The target is a PF14213 domain protein from Fusobacterium.

Target sequence: MIYEIAKQYTKSPGIRTGKFSGEDFREKVLKNLISQLKEDEVLTINLDGGFGYSSSFLEEAFGGLVREYNYDKRELLQKLEFISNEEKGLPEDIRNYIKQANYKKSYEVL

Starting binder sequence: QIDYEDLTEAEREGYERLKGLSEEEIDEIREAAEKAGNDDLYNGLSAYLIYREGKELKARIERYMKRAYKLVLKYLEKVR

The two are predicted to dock like this:
Amino acid sequence: MIYEIAKQYTKSPGIRTGKFSGEDFREKVLKNLISQLKEDEVLTINLDGGFGYSSSFLEEAFGGLVREYNYDKRELLQKLEFISNEEKGLPEDIRNYIKQANYKKSYEVL
Amino acid sequence: QIDYEDLTEAEREGYERLKGLSEEEIDEIREAAEKAGNDDLYNGLSAYLIYREGKELKARIERYMKRAYKLVLKYLEKVR
Repeated sequence: MIYEIAKQYTKSPGIRTGKFSGEDFREKVLKNLISQLKEDEVLTINLDGGFGYSSSFLEEAFGGLVREYNYDKRELLQKLEFISNEEKGLPEDIRNYIKQANYKKSYEVL
Repeated sequence: QIDYEDLTEAEREGYERLKGLSEEEIDEIREAAEKAGNDDLYNGLSAYLIYREGKELKARIERYMKRAYKLVLKYLEKVR
């Protein structure tokens, strides 16, 4: 499964929240695509073709999967692939955002 | 990364105004530009947010950012 952000979402992603933001992309696109993946299927995200990505956008979109939905980090890293020839550092940045995100505190003692 | 001496007077004024704005204030202008159908301002401000993080821009994208320096002045005059 391949998703091309610049062609299918926007050429000009925003910041953490707001229009075309990391939060918006996570909620409207990423969550839906990940839920559609078969057990052995990979989601390939193509990051080329746009005007670039802020760190706020990427951290909220991908780190937010862990924080907001408790996606298992290891499974998420195995299910996501990236094409980023224009910005070769982004795949590692995204993987680090996922690794560094905190899980949701669903069992916090009151 | 921006050569200030290569900017026009209008571009320099826009650059100085944008430098004084928060990321959130710039995003509000981007949203207004999108609603108004001003794609050049929308795309150029998106490039500026990336440039502001210290990232290099491709030449084509840098030109959009410099256009936005001029275009933002009109927006700021209208939104007062």

All structures and binding effects described here are computed, and none was measured experimentally.

## Candidate 1

Q: Binder I61, in helix 4, rests against target F51. What does I61→T do?

A: Predicted affinity is about the same, so the starting design remains the parent sequence. T61 keeps the contact and hydrogen-bonds to the F51 backbone. Binder R30 and K58 gain hydrogen bonds to the backbone of target K19 and G50, respectively, while K58 loses its packing against target E86. These gains may offset a smaller nonpolar surface.

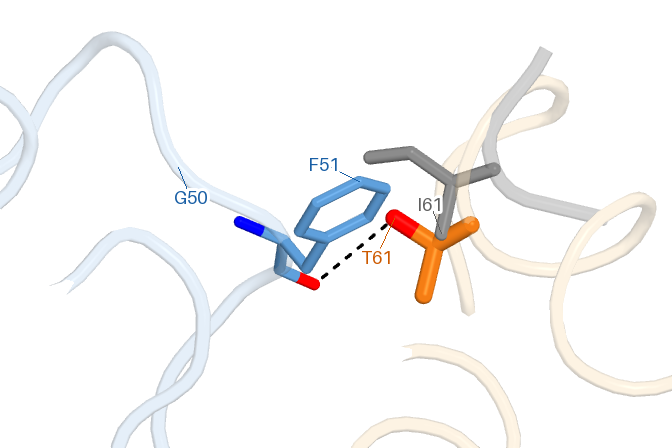
I61→T beside target G50 and F51, with the old side chain gray, the new one orange and target residues blue. Each close-up shows one of several predicted models, with close polar atoms joined by dashes; only those that persist from model to model count as bonds in the text.

## Candidate 2

Q: Binder E23, in helix 2, lies against target I15. What follows from the charge reversal E23→K?

A: It is predicted to weaken binding and is dropped. The binder cannot be placed reliably, so its contacts are unknown. A positive charge may suit this spot poorly.

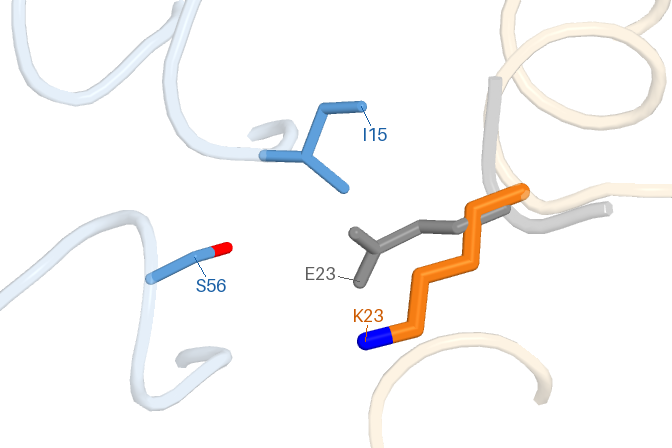
E23→K with target I15 and S56.

## Candidate 3

Q: Binder S46, in helix 3, touches target S12. How does S46→F fare?

A: The predicted effect is negative, and the serine stays. No dependable pose emerges. Two serines can approach closely, and a phenyl ring probably needs more room than they leave.

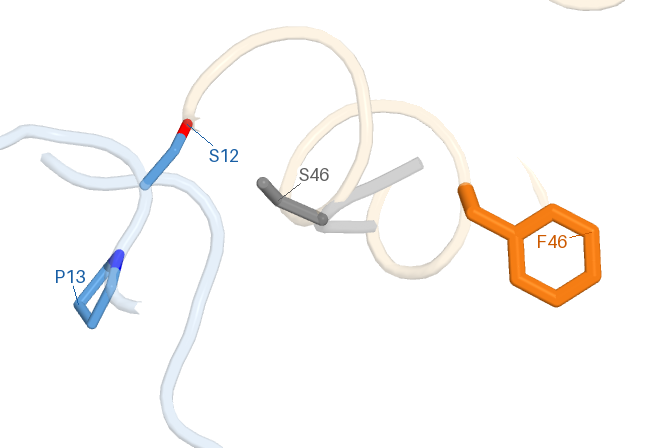
S46→F overlaid on the parent's pose, with target S12 and P13.

## Candidate 4

Q: Binder R30, in helix 2, hydrogen-bonds to the backbone of target S12. Binder E53, in helix 3, touches target S54 and hydrogen-bonds to both the backbone and side chain of target S55. What happens with R30→Q/E53→W?

A: This candidate is predicted to bind worse and is set aside. Its placement is uncertain. Glutamine has less reach than arginine, and tryptophan cannot accept hydrogen bonds as a carboxylate does, so either substitution could be responsible.

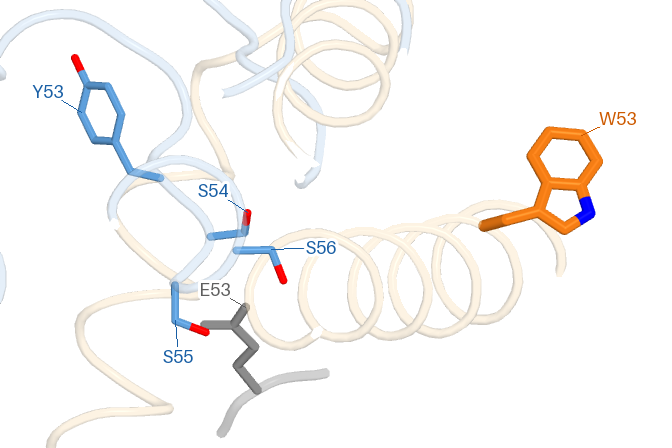
E53→W overlaid on the parent's pose, with target Y53, S54, S55 and S56.

## Candidate 5

Q: Binder E23 contacts target I15, while binder R60, in helix 4, only grazes target F51. What comes of E23→I/R60→I?

A: Predicted binding is essentially unchanged, and the parent sequence stands. I23 still meets I15, and I60 has no lasting target contact. Binder R30 gains a hydrogen bond to the target K19 backbone, while binder K58 stops packing against target E86. Isoleucine can plausibly supply the nonpolar contact that glutamate makes with I15.

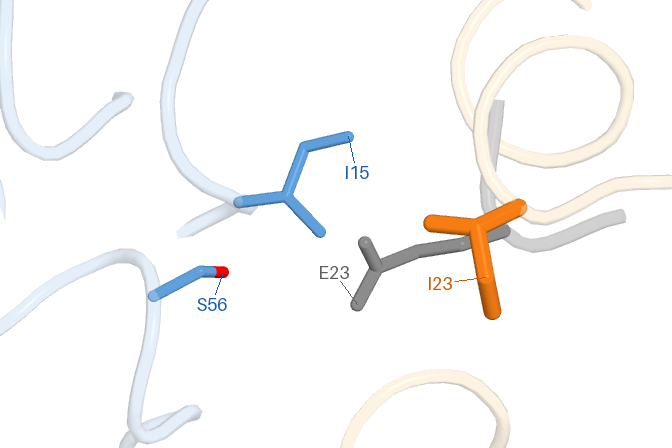
E23→I with target I15 and S56.

## Candidate 6

Q: Binder R30 and E53 hydrogen-bond to target S12 and S55, respectively. What is the effect of R30→K/E53→K?

A: Predicted affinity is lower, and neither substitution is kept. The modelled pose is unreliable. Lysine preserves the charge at 30 but lacks arginine's branched hydrogen-bonding group, and at 53 it replaces an acceptor with a donor. As in candidate 4, the two effects cannot be separated.

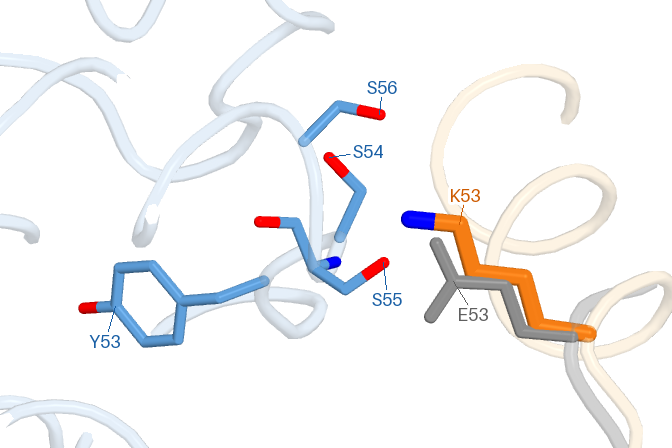
E53→K overlaid on the parent's pose, with target Y53, S54, S55 and S56.

## Candidate 7

Q: Binder E31, in helix 2, leans on target K19, and binder Y75, in helix 4, makes no regular target contact. How does E31→Q/Y75→F compare?

A: The pair is predicted to strengthen binding, and this candidate becomes the parent sequence. Q31 still touches K19, and F75 remains out of contact. Binder E23 gains a hydrogen bond to target S56, while binder K58 loses its salt bridge to target E86. A small shift in fit may be involved, but neither substitution can be credited alone.

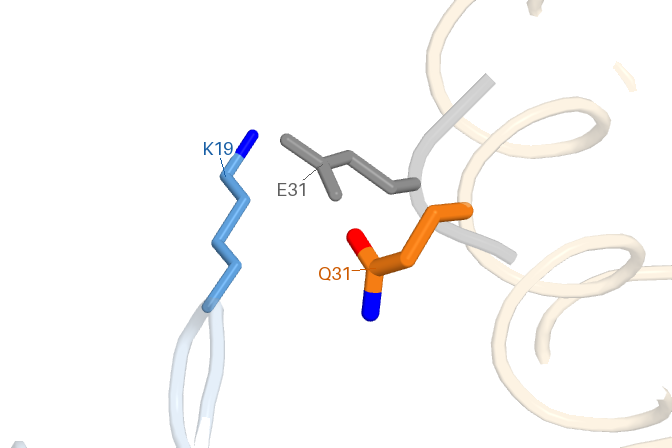
E31→Q with target K19.

## Candidate 8

Q: Binder E34, in helix 2, forms a salt bridge with target K19. What does E34→K do?

A: Predicted affinity is higher, and K34 is carried forward. The bridge disappears and the lysine finds no stable partner on the target, so the contacts do not explain the gain. Exposed salt bridges often contribute little, because water competes for both charges.

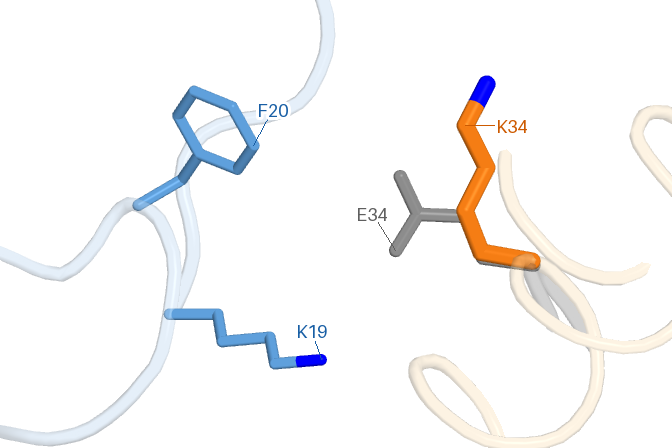
E34→K with target K19 and F20.

## Candidate 9

Q: Binder E24, in helix 2, just brushes target I15. How does E24→W turn out?

A: It is predicted to bind worse, so E24 stays. Tryptophan lies against both target I15 and T17, yet the added contact brings no benefit. Perhaps the large ring remains too exposed at this edge of the interface.

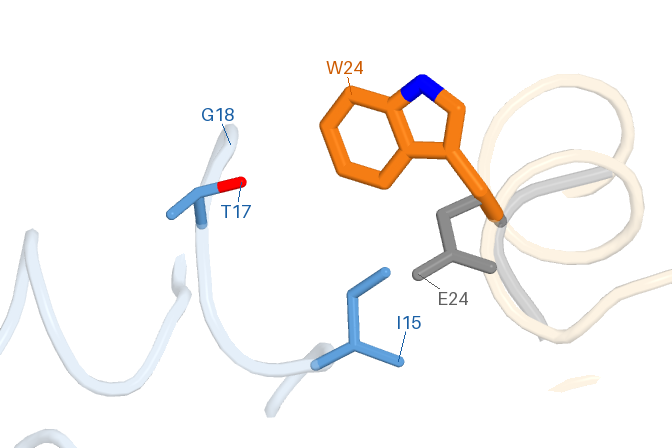
E24→W with target I15, T17 and G18.

## Candidate 10

Q: Binder Y64, in helix 4, sits against target F51. What happens with Y64→I?

A: The predicted effect is negative, and tyrosine is retained. I64 still reaches F51, but a short, branched side chain may cover it less well than tyrosine does.

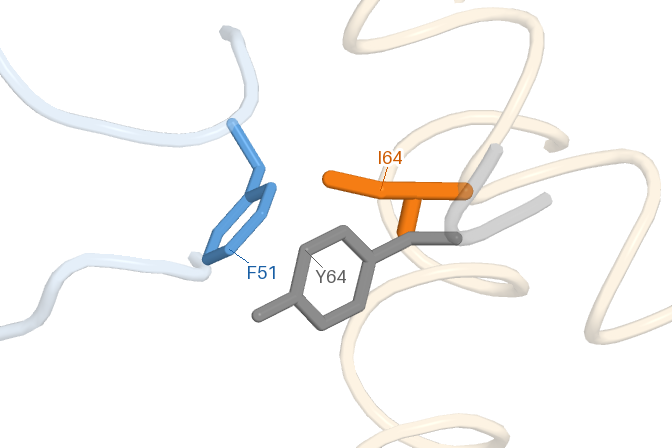
Y64→I with target F51.

## Candidate 11

Q: Binder E23 touches target I15 and now hydrogen-bonds to target S56. Binder I50, in helix 3, lies across target G52, Y53 and S54. What follows from E23→Q/I50→Q?

A: Predicted affinity is much lower, and the pair is discarded. No trustworthy pose is found. An amide at 50 may be costly to bury, and removing the charge at 23 may weaken the bond to S56. Their shares are unknown.

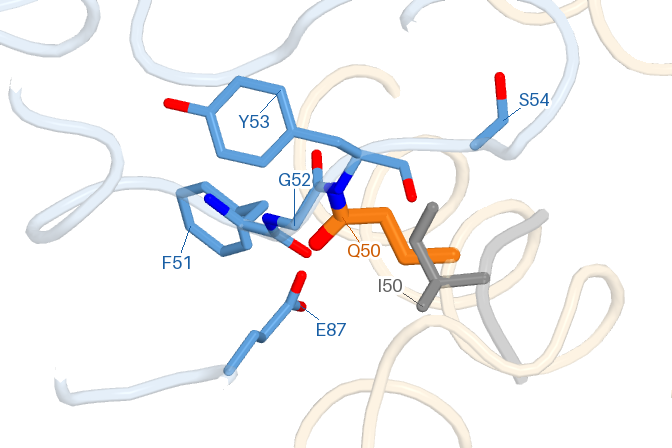
I50→Q overlaid on the parent's pose, with target F51, G52, Y53, S54 and E87.

## Candidate 12

Q: With binder E23 still engaging target I15 and S56, what does E23→R do?

A: It is predicted to weaken binding greatly and is not kept. The binder's position is again uncertain. Lysine also fared poorly here, whereas the isoleucine-containing candidate held level, suggesting that long, positive side chains are unwelcome. Nearby target R16 might repel them.

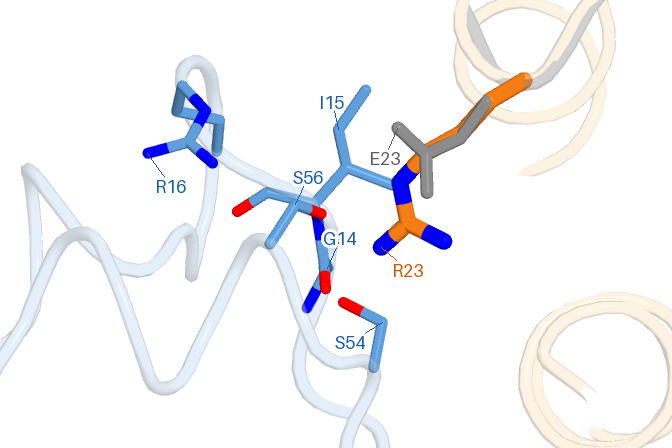
E23→R overlaid on the parent's pose, with target G14, I15, R16, S54 and S56.

## Candidate 13

Q: Binder I50 contacts target G52, Y53 and S54. What is the effect of removing one carbon with I50→V?

A: This candidate is predicted to bind much better and becomes the parent sequence. V50 keeps G52 and Y53 but no longer presses on S54. The smaller side chain probably lets the helix settle more comfortably against the target loop while keeping the contact nonpolar.

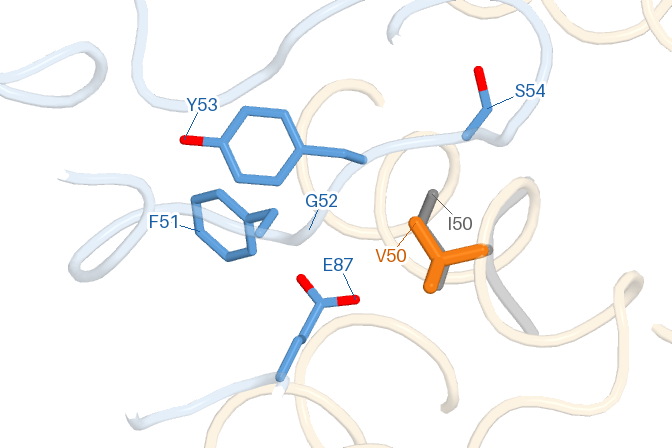
I50→V with target F51, G52, Y53, S54 and E87.

## Candidate 14

Q: Binder E23 meets target I15 and S56, and binder Y64 meets target F51. How does E23→D/Y64→F fare?

A: The predicted effect is strongly negative, so both parent residues stay. D23 hardly reaches I15 and loses the S56 hydrogen bond, while binder E24 comes into contact with I15. F64 still rests on F51. Aspartate may simply be too short, though the missing tyrosine hydroxyl could also matter.

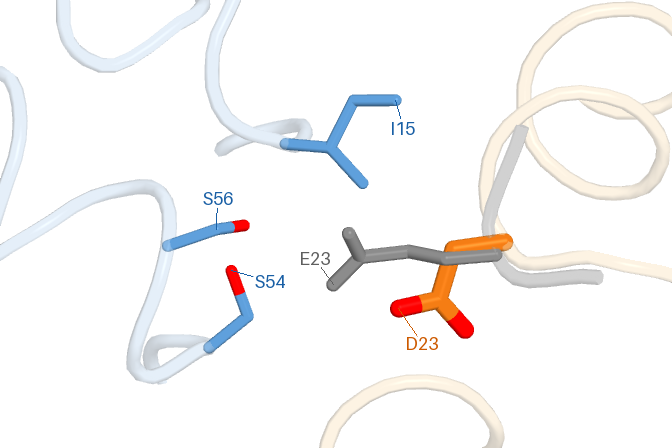
E23→D with target I15, S54 and S56.

## Candidate 15

Q: Binder L57, in the loop between helices 3 and 4, has no persistent target contact. What comes of L57→P?

A: Predicted affinity is lower, and leucine remains. P57 is also out of contact. Binder Y51 gains a hydrogen bond to target E87 and binder R60 gains one to the target G50 backbone, but binder E53 loses its packing against target S55. Proline restricts the backbone, so it may reshape the loop and disturb its neighbours.

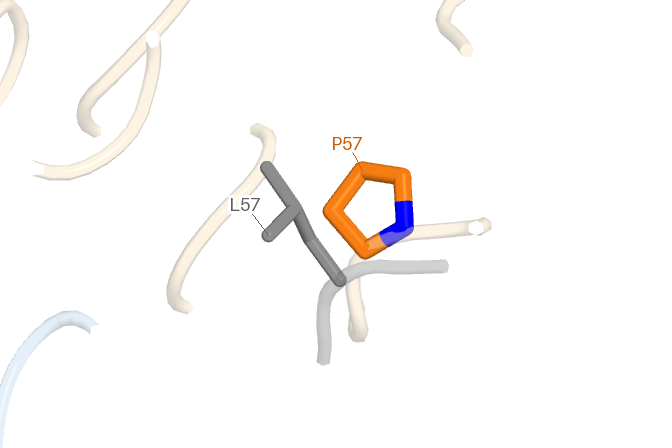
L57→P, with no target residue near enough to be drawn.

## Candidate 16

Q: Binder V50 rests on target G52 and Y53. What happens with V50→E?

A: This candidate is predicted to bind far worse and is dropped. The binder adopts a different pose, in which E50 touches target I15 and hydrogen-bonds to target S56. Burying a charge at the original site is probably too costly, consistent with the result for the pair containing I50→Q.

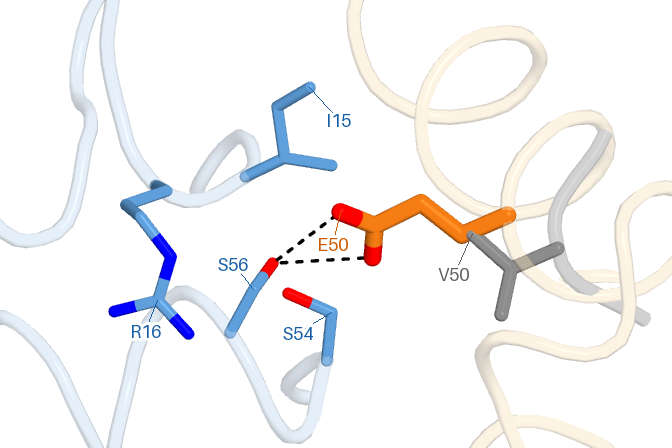
V50→E with target I15, R16, S54 and S56, the parent binder overlaid on the candidate's pose.

## Candidate 17

Q: Binder D27, in helix 2, lies against target I15. What does D27→N do?

A: The predicted effect is about neutral, and the parent sequence is kept. N27 preserves the contact. The two side chains are similar in size, so shape seems to matter more than charge here.

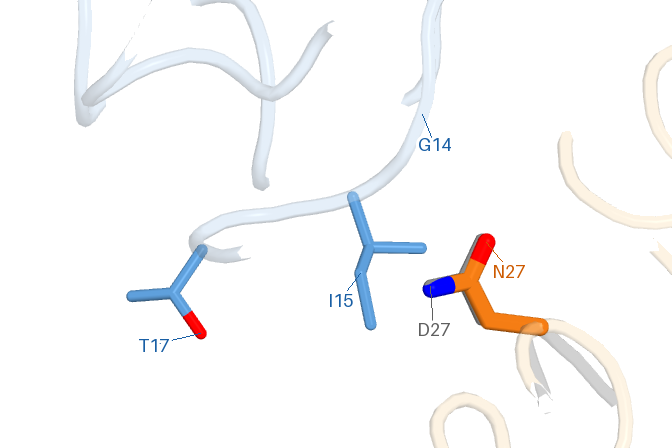
D27→N with target G14, I15 and T17.

## Candidate 18

Q: Binder N43, in helix 3, hydrogen-bonds to target S12 and touches target F51. How does N43→I compare?

A: It is predicted to weaken binding, so asparagine stays. I43 keeps the F51 contact but cannot form the hydrogen bond, which likely accounts for the loss.

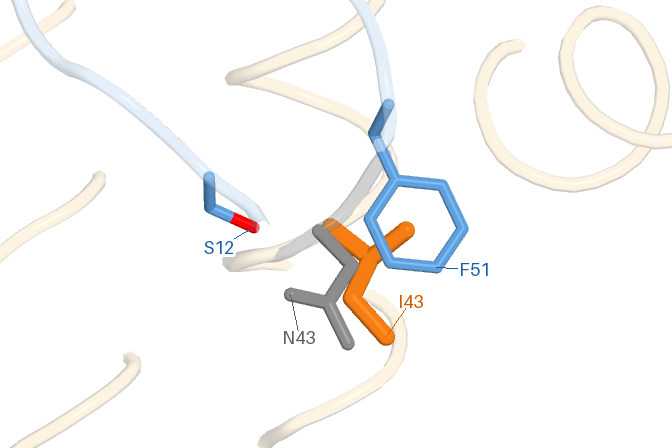
N43→I with target S12 and F51.

## What the predictions favor

The best design overall is candidate 13, which carries E31→Q/E34→K/I50→V/Y75→F. It is predicted to bind far better than the starting design, and its interface is modelled with confidence.

Final binder sequence: QIDYEDLTEAEREGYERLKGLSEEEIDEIRQAAKKAGNDDLYNGLSAYLVYREGKELKARIERYMKRAYKLVLKFLEKVR

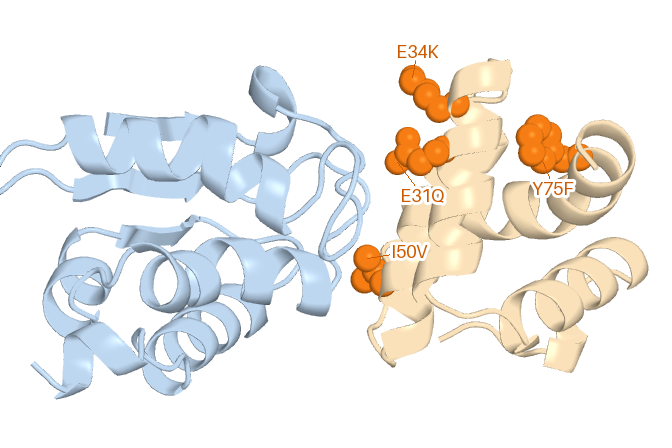
The final complex, with the target pale blue, the binder pale orange and side chains that differ from the start as orange spheres.

Against target G52 and Y53, the predictions favor a compact, nonpolar side chain at binder position 50, with valine well ahead of isoleucine. Target F51 is covered by binder N43, I61 and Y64. Threonine is tolerated at 61, while tyrosine is preferred to isoleucine at 64.

Around target S12, they favor a small residue at binder position 46 and a hydrogen-bonding one at 43, alongside binder Y42 and R30. Binder E53 hydrogen-bonds to target S55. R30 and E53 both look worth keeping, although they were only changed together. In the binder's loop, K55 bonds to the target Y53 backbone and K58 touches target E86.

Target I15 is met by binder E23, D27 and L49. Glutamate at 23 has the length to reach target S56 as well, and 27 accepts either aspartate or asparagine. Binder Q31 touches target K19, where a salt bridge appears unnecessary.

The predictions argue against positive charge at binder position 23, bulky aromatics at 24 or 46, isoleucine at 43, proline at 57, and a charged or probably even a polar side chain at 50.